A surface built largely of β-strands poses an awkward chemical problem: greasy side chains lie beside charged ones, and every polar group that a binder buries needs a partner to replace water. The surface here belongs to a bacterial protein containing the ATP synthase F1 delta/epsilon subunit N-terminal domain, and the binder is an antibody Fv.

Target sequence: MKLSIIDTEKTTTHTVNWVELNTPVGNMVIQEKHAPIVVELAPQQELLFELKNGEKQSITIVQGVAHVTREEVKILLPLAL

Starting design: VH: QVQLKQSDAELVKPGASVKISCKASGYTQTFSYMHWVKQKPEQGLDWIGYINPYDGNTKYNEKFKDKVTLTADKSSSTASMHLNSLTSEDSAVYFCKRQDDDVVYWGQGTTLTVSS VL: DILMTQSHKFMSTSVGDRVSITCKASQDIRNYVAWYQQKPGRSPKVLIYSATTRDTGVPDRFTGSGSGTDFTLTISNVQSEDLTDYFCQQLYTYSQTFGVGTKLELK

All structures and changes in binding described here are predictions, not measurements. Binder residues carry H: or L: for the heavy or light chain, target residues have no prefix, and numbering runs sequentially along each chain. Each step makes script-chosen replacements in the best design so far, called the reference.

The first step is H:p.Tyr33Asn/L:p.Leu91Phe, and there is reason to expect that it weakens binding. It removes an aromatic ring from CDR-H1 and adds one to CDR-L3. Neither this variant nor the starting design can be placed reliably on the target, so contacts offer no explanation.

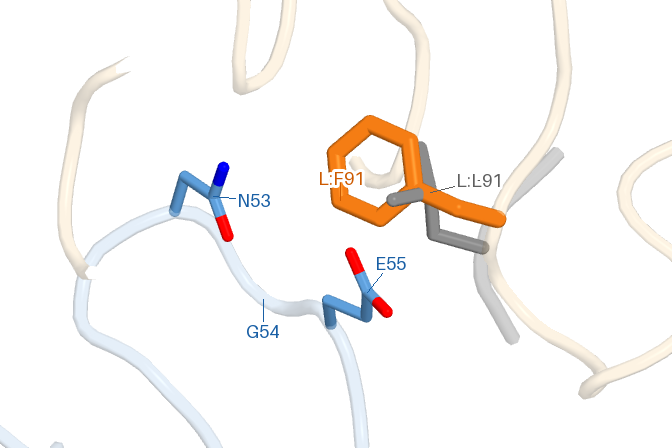
L:p.Leu91Phe, with the old side chain gray, the new one orange, and target residues Asn53, Gly54 and Glu55 blue. Here and below, any dashes link polar atoms that lie close in one sampled model; only those that persist from model to model count as bonds in the text.

The H:p.Phe31Ile/H:p.Tyr33Leu variant is predicted to bind more tightly and becomes the reference. With two CDR-H1 rings exchanged for aliphatic side chains, a credible binding mode emerges. H:Ile31 rests against Ile5, Thr12 and Ile59 while its backbone hydrogen-bonds to His14, and H:Leu33 lies against Gln57. Smaller hydrophobic groups may fit these strands better, though neither replacement can be credited alone.

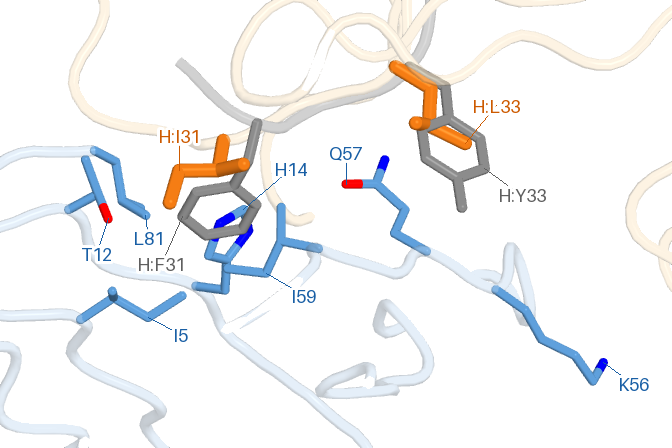
H:p.Phe31Ile/H:p.Tyr33Leu with target residues including Ile5, Thr12, His14, Gln57 and Ile59.

Taken as a pair, H:p.Gln99Val/H:p.Val104Ala appears neutral in the model, and the reference stands. In CDR-H3, H:Val99 still touches Leu51 and Glu55 but cannot make glutamine's hydrogen bond to Asn53, while H:Ala104 gives up only a glancing contact. Hydrogen bonds come and go elsewhere, perhaps cancelling out.

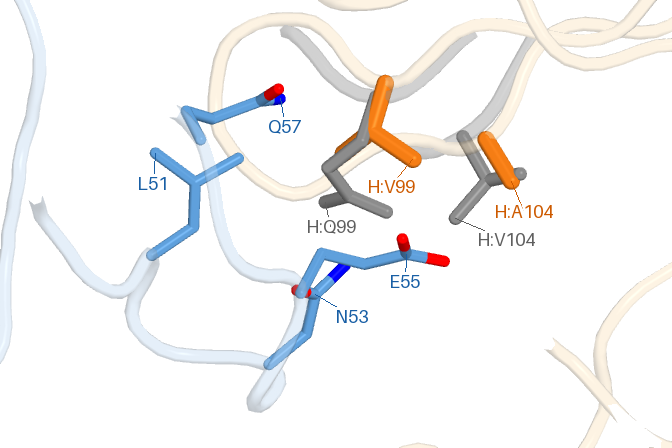
H:p.Gln99Val/H:p.Val104Ala with Leu51, Asn53, Glu55 and Gln57.

Next comes H:p.Thr30Asp/H:p.Leu33Asn/H:p.Gln99Thr, which is expected to strengthen binding greatly and becomes the reference. H:Thr99 keeps the Leu51 contact and hydrogen-bonds to Glu55 instead of Asn53; its methyl and hydroxyl plausibly suit this half-greasy, half-acidic spot. H:Asn33 stays against Gln57 and adds a backbone hydrogen bond to it. H:Asp30 only grazes Thr12, where threonine leaned on His14. Elsewhere H:Tyr54 gains a hydrogen bond to Asp7 and CDR-H1 loses backbone bonds to Thr13 and His14, so the benefit may reflect a broader resettling.

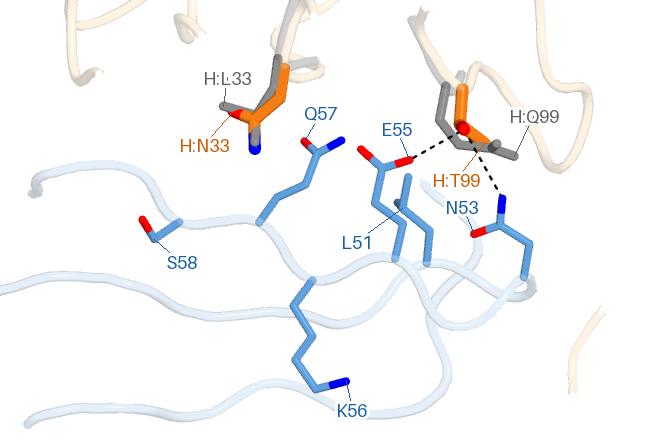
H:p.Leu33Asn/H:p.Gln99Thr with target residues including Leu51, Asn53, Glu55 and Gln57.

With H:p.Gln29Lys/H:p.Asp102Asn, computed binding is about as tight as before, so neither replacement is kept. H:Lys29 in CDR-H1 trades a contact with Lys10 for packing and a hydrogen bond at Thr13, apparently an even exchange. H:Asn102 in CDR-H3 sits against Lys52 as aspartate does.

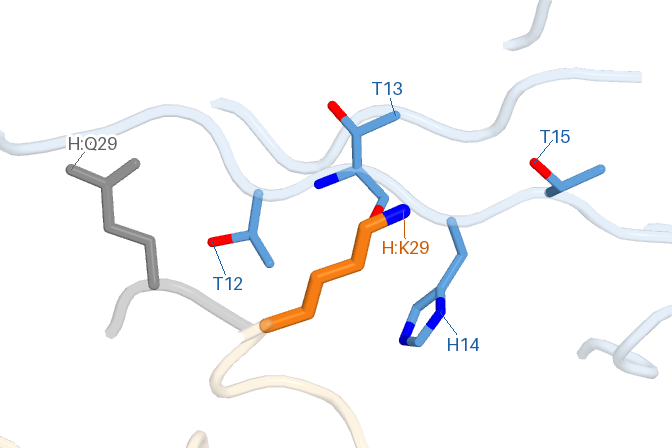
H:p.Gln29Lys with Thr12, Thr13, His14 and Thr15, the old binder superimposed on the new pose.

Considered together, H:p.Asp55Glu/H:p.Asp102Glu appears to disfavor binding in the model. The longer acids look useful locally: H:Glu55 in CDR-H2 adds packing on Thr60, and H:Glu102 reaches Thr15 and forms a salt bridge with Lys52. However, H:Asn52 and H:Asn57 lose their hydrogen bonds to Ser58 and Thr60, suggesting that extra length unsettles CDR-H2.

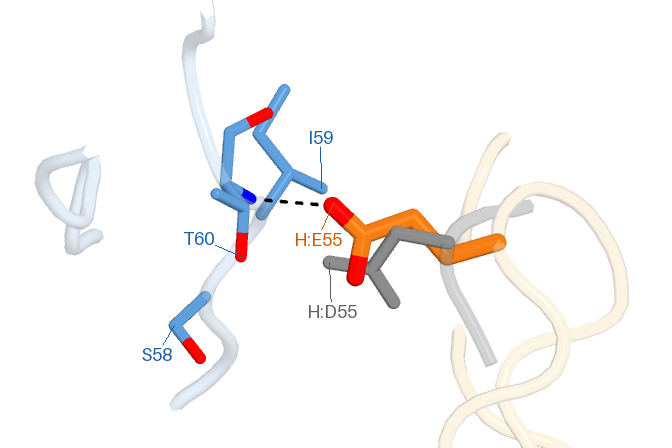
H:p.Asp55Glu with Ser58, Ile59 and Thr60.

There is reason to expect that H:p.Ser32Asp/H:p.Asp102Glu/L:p.Tyr49Ile makes binding much weaker. H:Asp32 in CDR-H1 turns a faint touch on His14 into a hydrogen bond, and the Lys52 salt bridge appears again. But the framework residue L:Ile49 loses tyrosine's contact with Asn53, H:Tyr54 leaves Asp7 and Lys10, and H:Asn33 loses its backbone bond. These losses seem to outweigh the new polar pairs.

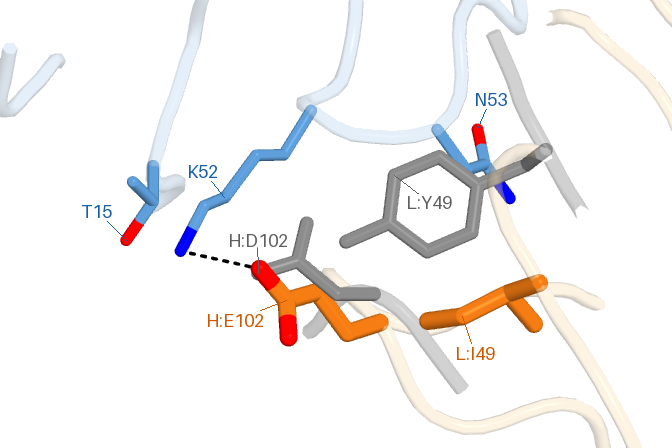
H:p.Asp102Glu/L:p.Tyr49Ile with Thr15, Lys52 and Asn53.

The H:p.Ser32Gly/H:p.Thr99Asn variant is predicted to bind less tightly than the reference. H:Asn99 hydrogen-bonds to both Asn53 and Glu55 but abandons Leu51, and bonds to Gln57 and Thr60 disappear elsewhere. H:Gly32, like serine, hardly meets the target. Lost hydrophobic contact or a floppier CDR-H1 could be responsible.

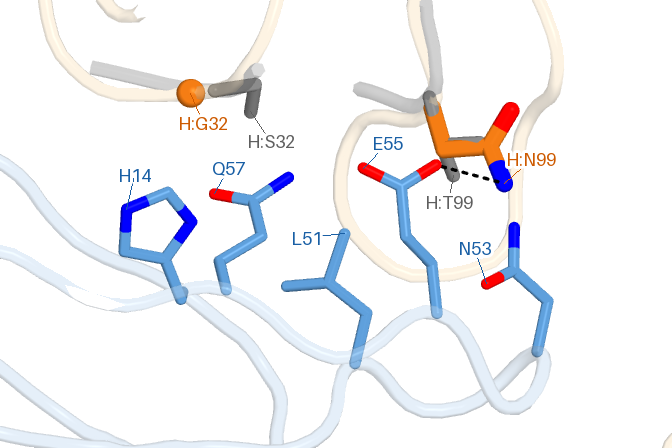
H:p.Ser32Gly/H:p.Thr99Asn with His14, Leu51, Asn53, Glu55 and Gln57.

In combination, H:p.His35Asn/L:p.Tyr92Arg appears to disfavor modelled binding strongly. The shorter H:Asn35 in CDR-H1 scarcely reaches Glu55, histidine's hydrogen-bond partner. L:Arg92 in CDR-L3 preserves the backbone bond to Lys56 but brings a positive charge near that lysine, which may be costly. H:Tyr54 again parts from Asp7 and Lys10.

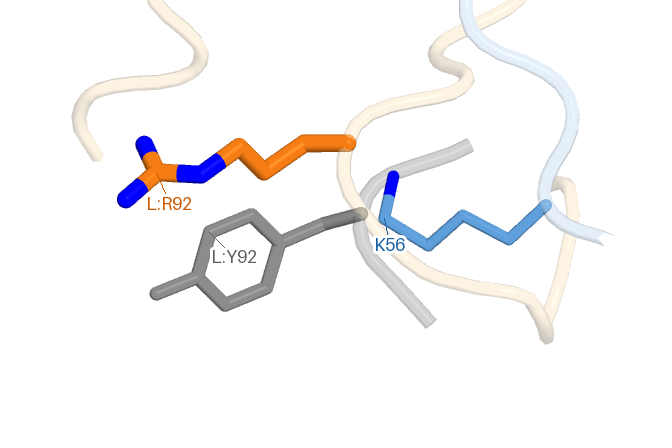
L:p.Tyr92Arg with Lys56.

The step H:p.Thr99Lys/L:p.Tyr49His can be expected to weaken binding greatly. In the reference these positions meet Leu51, Glu55 and Asn53, but the variant has no trustworthy placement to compare. A long lysine might not fit where threonine does, even beside an acid, though that is conjecture.

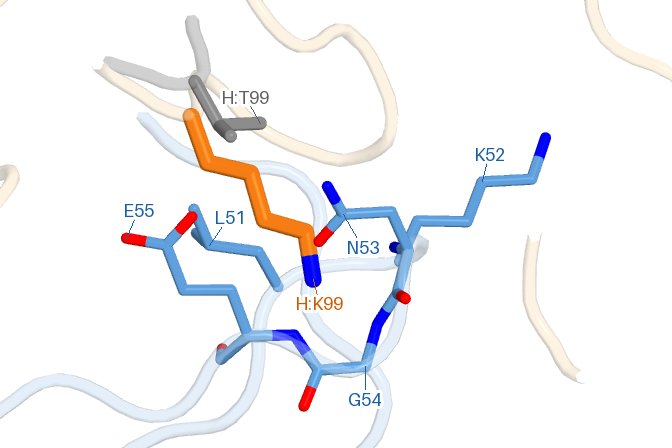
H:p.Thr99Lys with target residues Leu51 through Glu55, the variant superimposed on the reference pose.

For H:p.Tyr54Asp/L:p.Leu91Trp, predicted binding is far weaker than the reference's. H:Tyr54 in CDR-H2 lies against Lys10 and Leu81 and hydrogen-bonds to Asp7; aspartate keeps none of this and may be repelled by Asp7. L:Trp91 retains the backbone bond to Lys56 and adds contact with Asn53 and Gly54, without rescuing the pair.

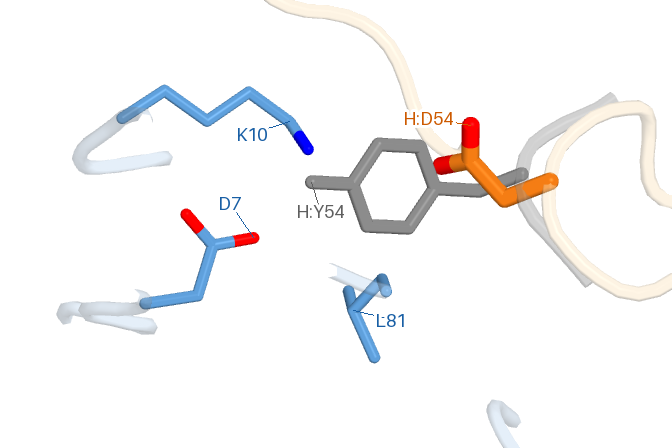
H:p.Tyr54Asp with Asp7, Lys10 and Leu81.

Taken together, H:p.Asp102Trp/L:p.Tyr32His appears to reduce computed binding. H:Trp102 spreads beyond Lys52 onto Thr15 and Asn53. L:His32 in CDR-L1 still hydrogen-bonds to Glu50 but loses tyrosine's packing across Glu50, Gly54 and Lys56, and backbone bonds from L:Leu91 and H:Asn33 go too. The larger tyrosine ring may help seat the light chain.

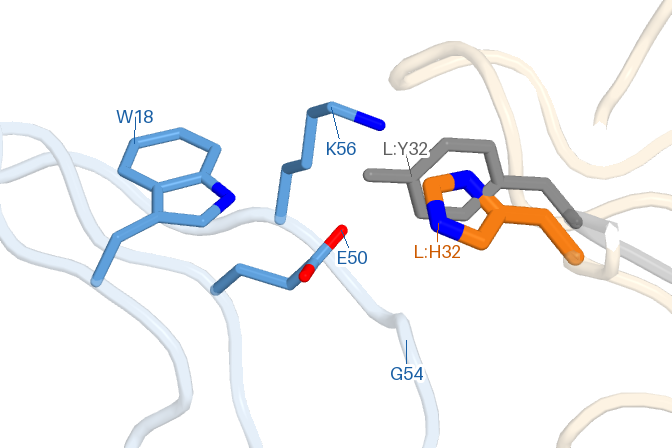
L:p.Tyr32His with Trp18, Glu50, Gly54 and Lys56.

The expectation for H:p.His35Arg/H:p.Tyr54Trp is much weaker binding. H:Arg35 converts the hydrogen bond with Glu55 into a salt bridge, while H:Trp54 lies on Ile59, Leu77 and Leu81, giving up Asp7 and Lys10. Light-chain packing on Lys56 and Gln57 also suffers, so the added bulk may shift the whole interface.

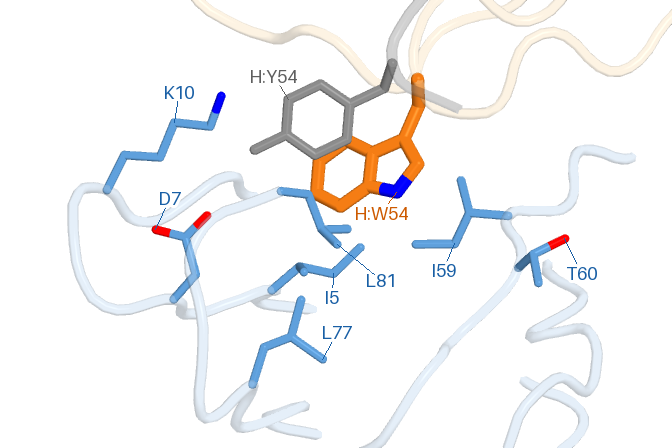
H:p.Tyr54Trp with target residues including Asp7, Lys10, Ile59, Leu77 and Leu81.

The H:p.Gln29Tyr/H:p.Asp55Leu/L:p.Tyr94Ser variant is modelled as binding far less tightly. H:Tyr29 touches Thr12 rather than Lys10. H:Leu55 keeps Ile59 but lacks aspartate's hydrogen bond to the Thr60 backbone, and little L:Ser94 in CDR-L3 falls short of Lys56 and Gln57. With H:Asn33 and H:Asn52 losing contacts too, the likely cause is a loosened hold along that strand.

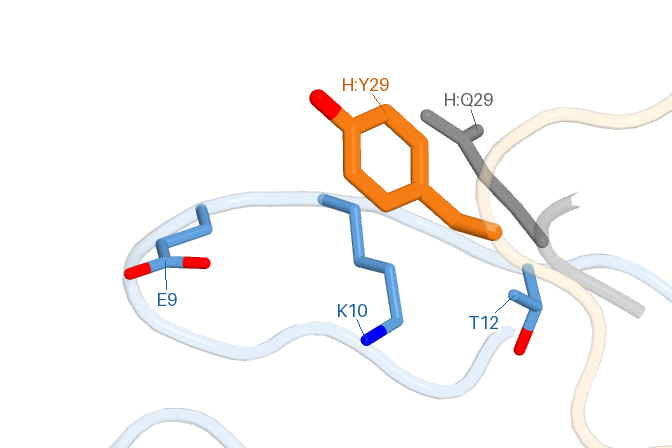
H:p.Gln29Tyr with Glu9, Lys10 and Thr12.

As a pair, H:p.Asp102Asn/L:p.Tyr94Leu appears to favor binding in the model, and it becomes the reference. H:Asn102 still meets Lys52, and L:Leu94 still covers Lys56 and Gln57, so local contacts do not explain the gain. Elsewhere, Glu55 exchanges its hydrogen bond with H:His35 for a salt bridge with H:Lys97. H:Asn102 also features in an earlier neutral step, which hints at the leucine without isolating it.

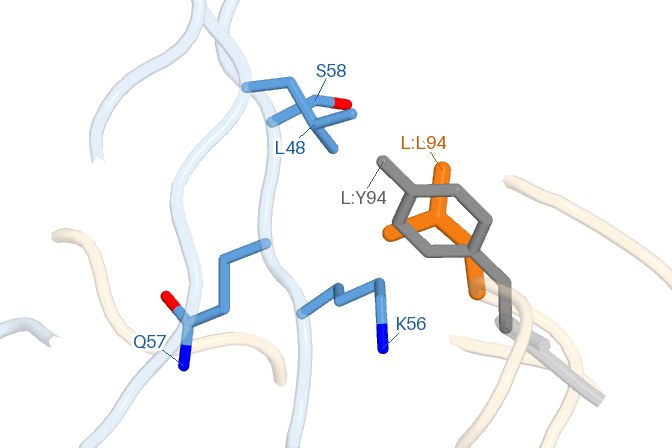
L:p.Tyr94Leu with Leu48, Lys56, Gln57 and Ser58.

This design is the best overall, differing from the start by H:p.Thr30Asp/H:p.Phe31Ile/H:p.Tyr33Asn/H:p.Gln99Thr/H:p.Asp102Asn/L:p.Tyr94Leu. It is predicted to bind far better than the starting design, with moderate confidence in the interface.

Final design: VH: QVQLKQSDAELVKPGASVKISCKASGYTQDISNMHWVKQKPEQGLDWIGYINPYDGNTKYNEKFKDKVTLTADKSSSTASMHLNSLTSEDSAVYFCKRTDDNVVYWGQGTTLTVSS VL: DILMTQSHKFMSTSVGDRVSITCKASQDIRNYVAWYQQKPGRSPKVLIYSATTRDTGVPDRFTGSGSGTDFTLTISNVQSEDLTDYFCQQLYTLSQTFGVGTKLELK

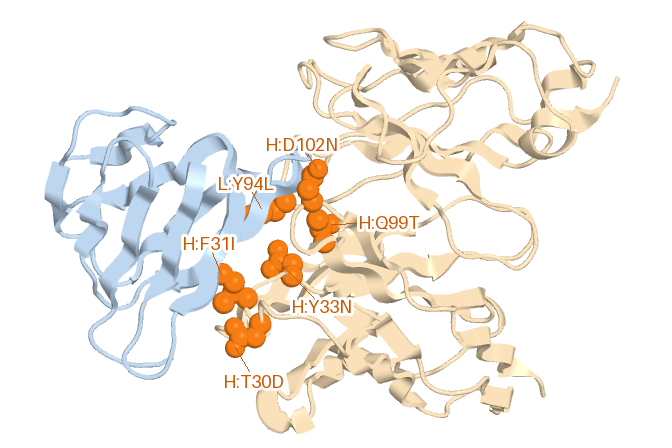
The final complex, with the target pale blue, the binder pale orange, and side chains that differ from the start as orange spheres.

The predictions favor a binder that follows the target from Glu55 to Thr60 with hydrogen bonds and close packing. H:Thr99, H:Lys97 and L:Gln96 supply polar partners for Glu55, with the compact threonine also touching Leu51. The CDR-L3 backbone holds Lys56, H:Asn33 and L:Leu94 cover Gln57, and the short polar side chains of H:Asn52, H:Asp55 and H:Asn57 engage Ser58 and Thr60. On the flanks, the favored design has an aliphatic H:Ile31 and two tyrosines, H:Tyr54 and L:Tyr32, each combining packing with a hydrogen bond to an acid.

Because replacements always come in groups here, the warnings are inferences. The predictions argue against replacing those two tyrosines or L:Tyr49, exchanging H:His35 for asparagine or arginine, lengthening H:Asp55, putting lysine at H:99, or shrinking L:94 to serine. They also discourage pursuing a salt bridge or a larger ring at the expense of the surrounding contacts.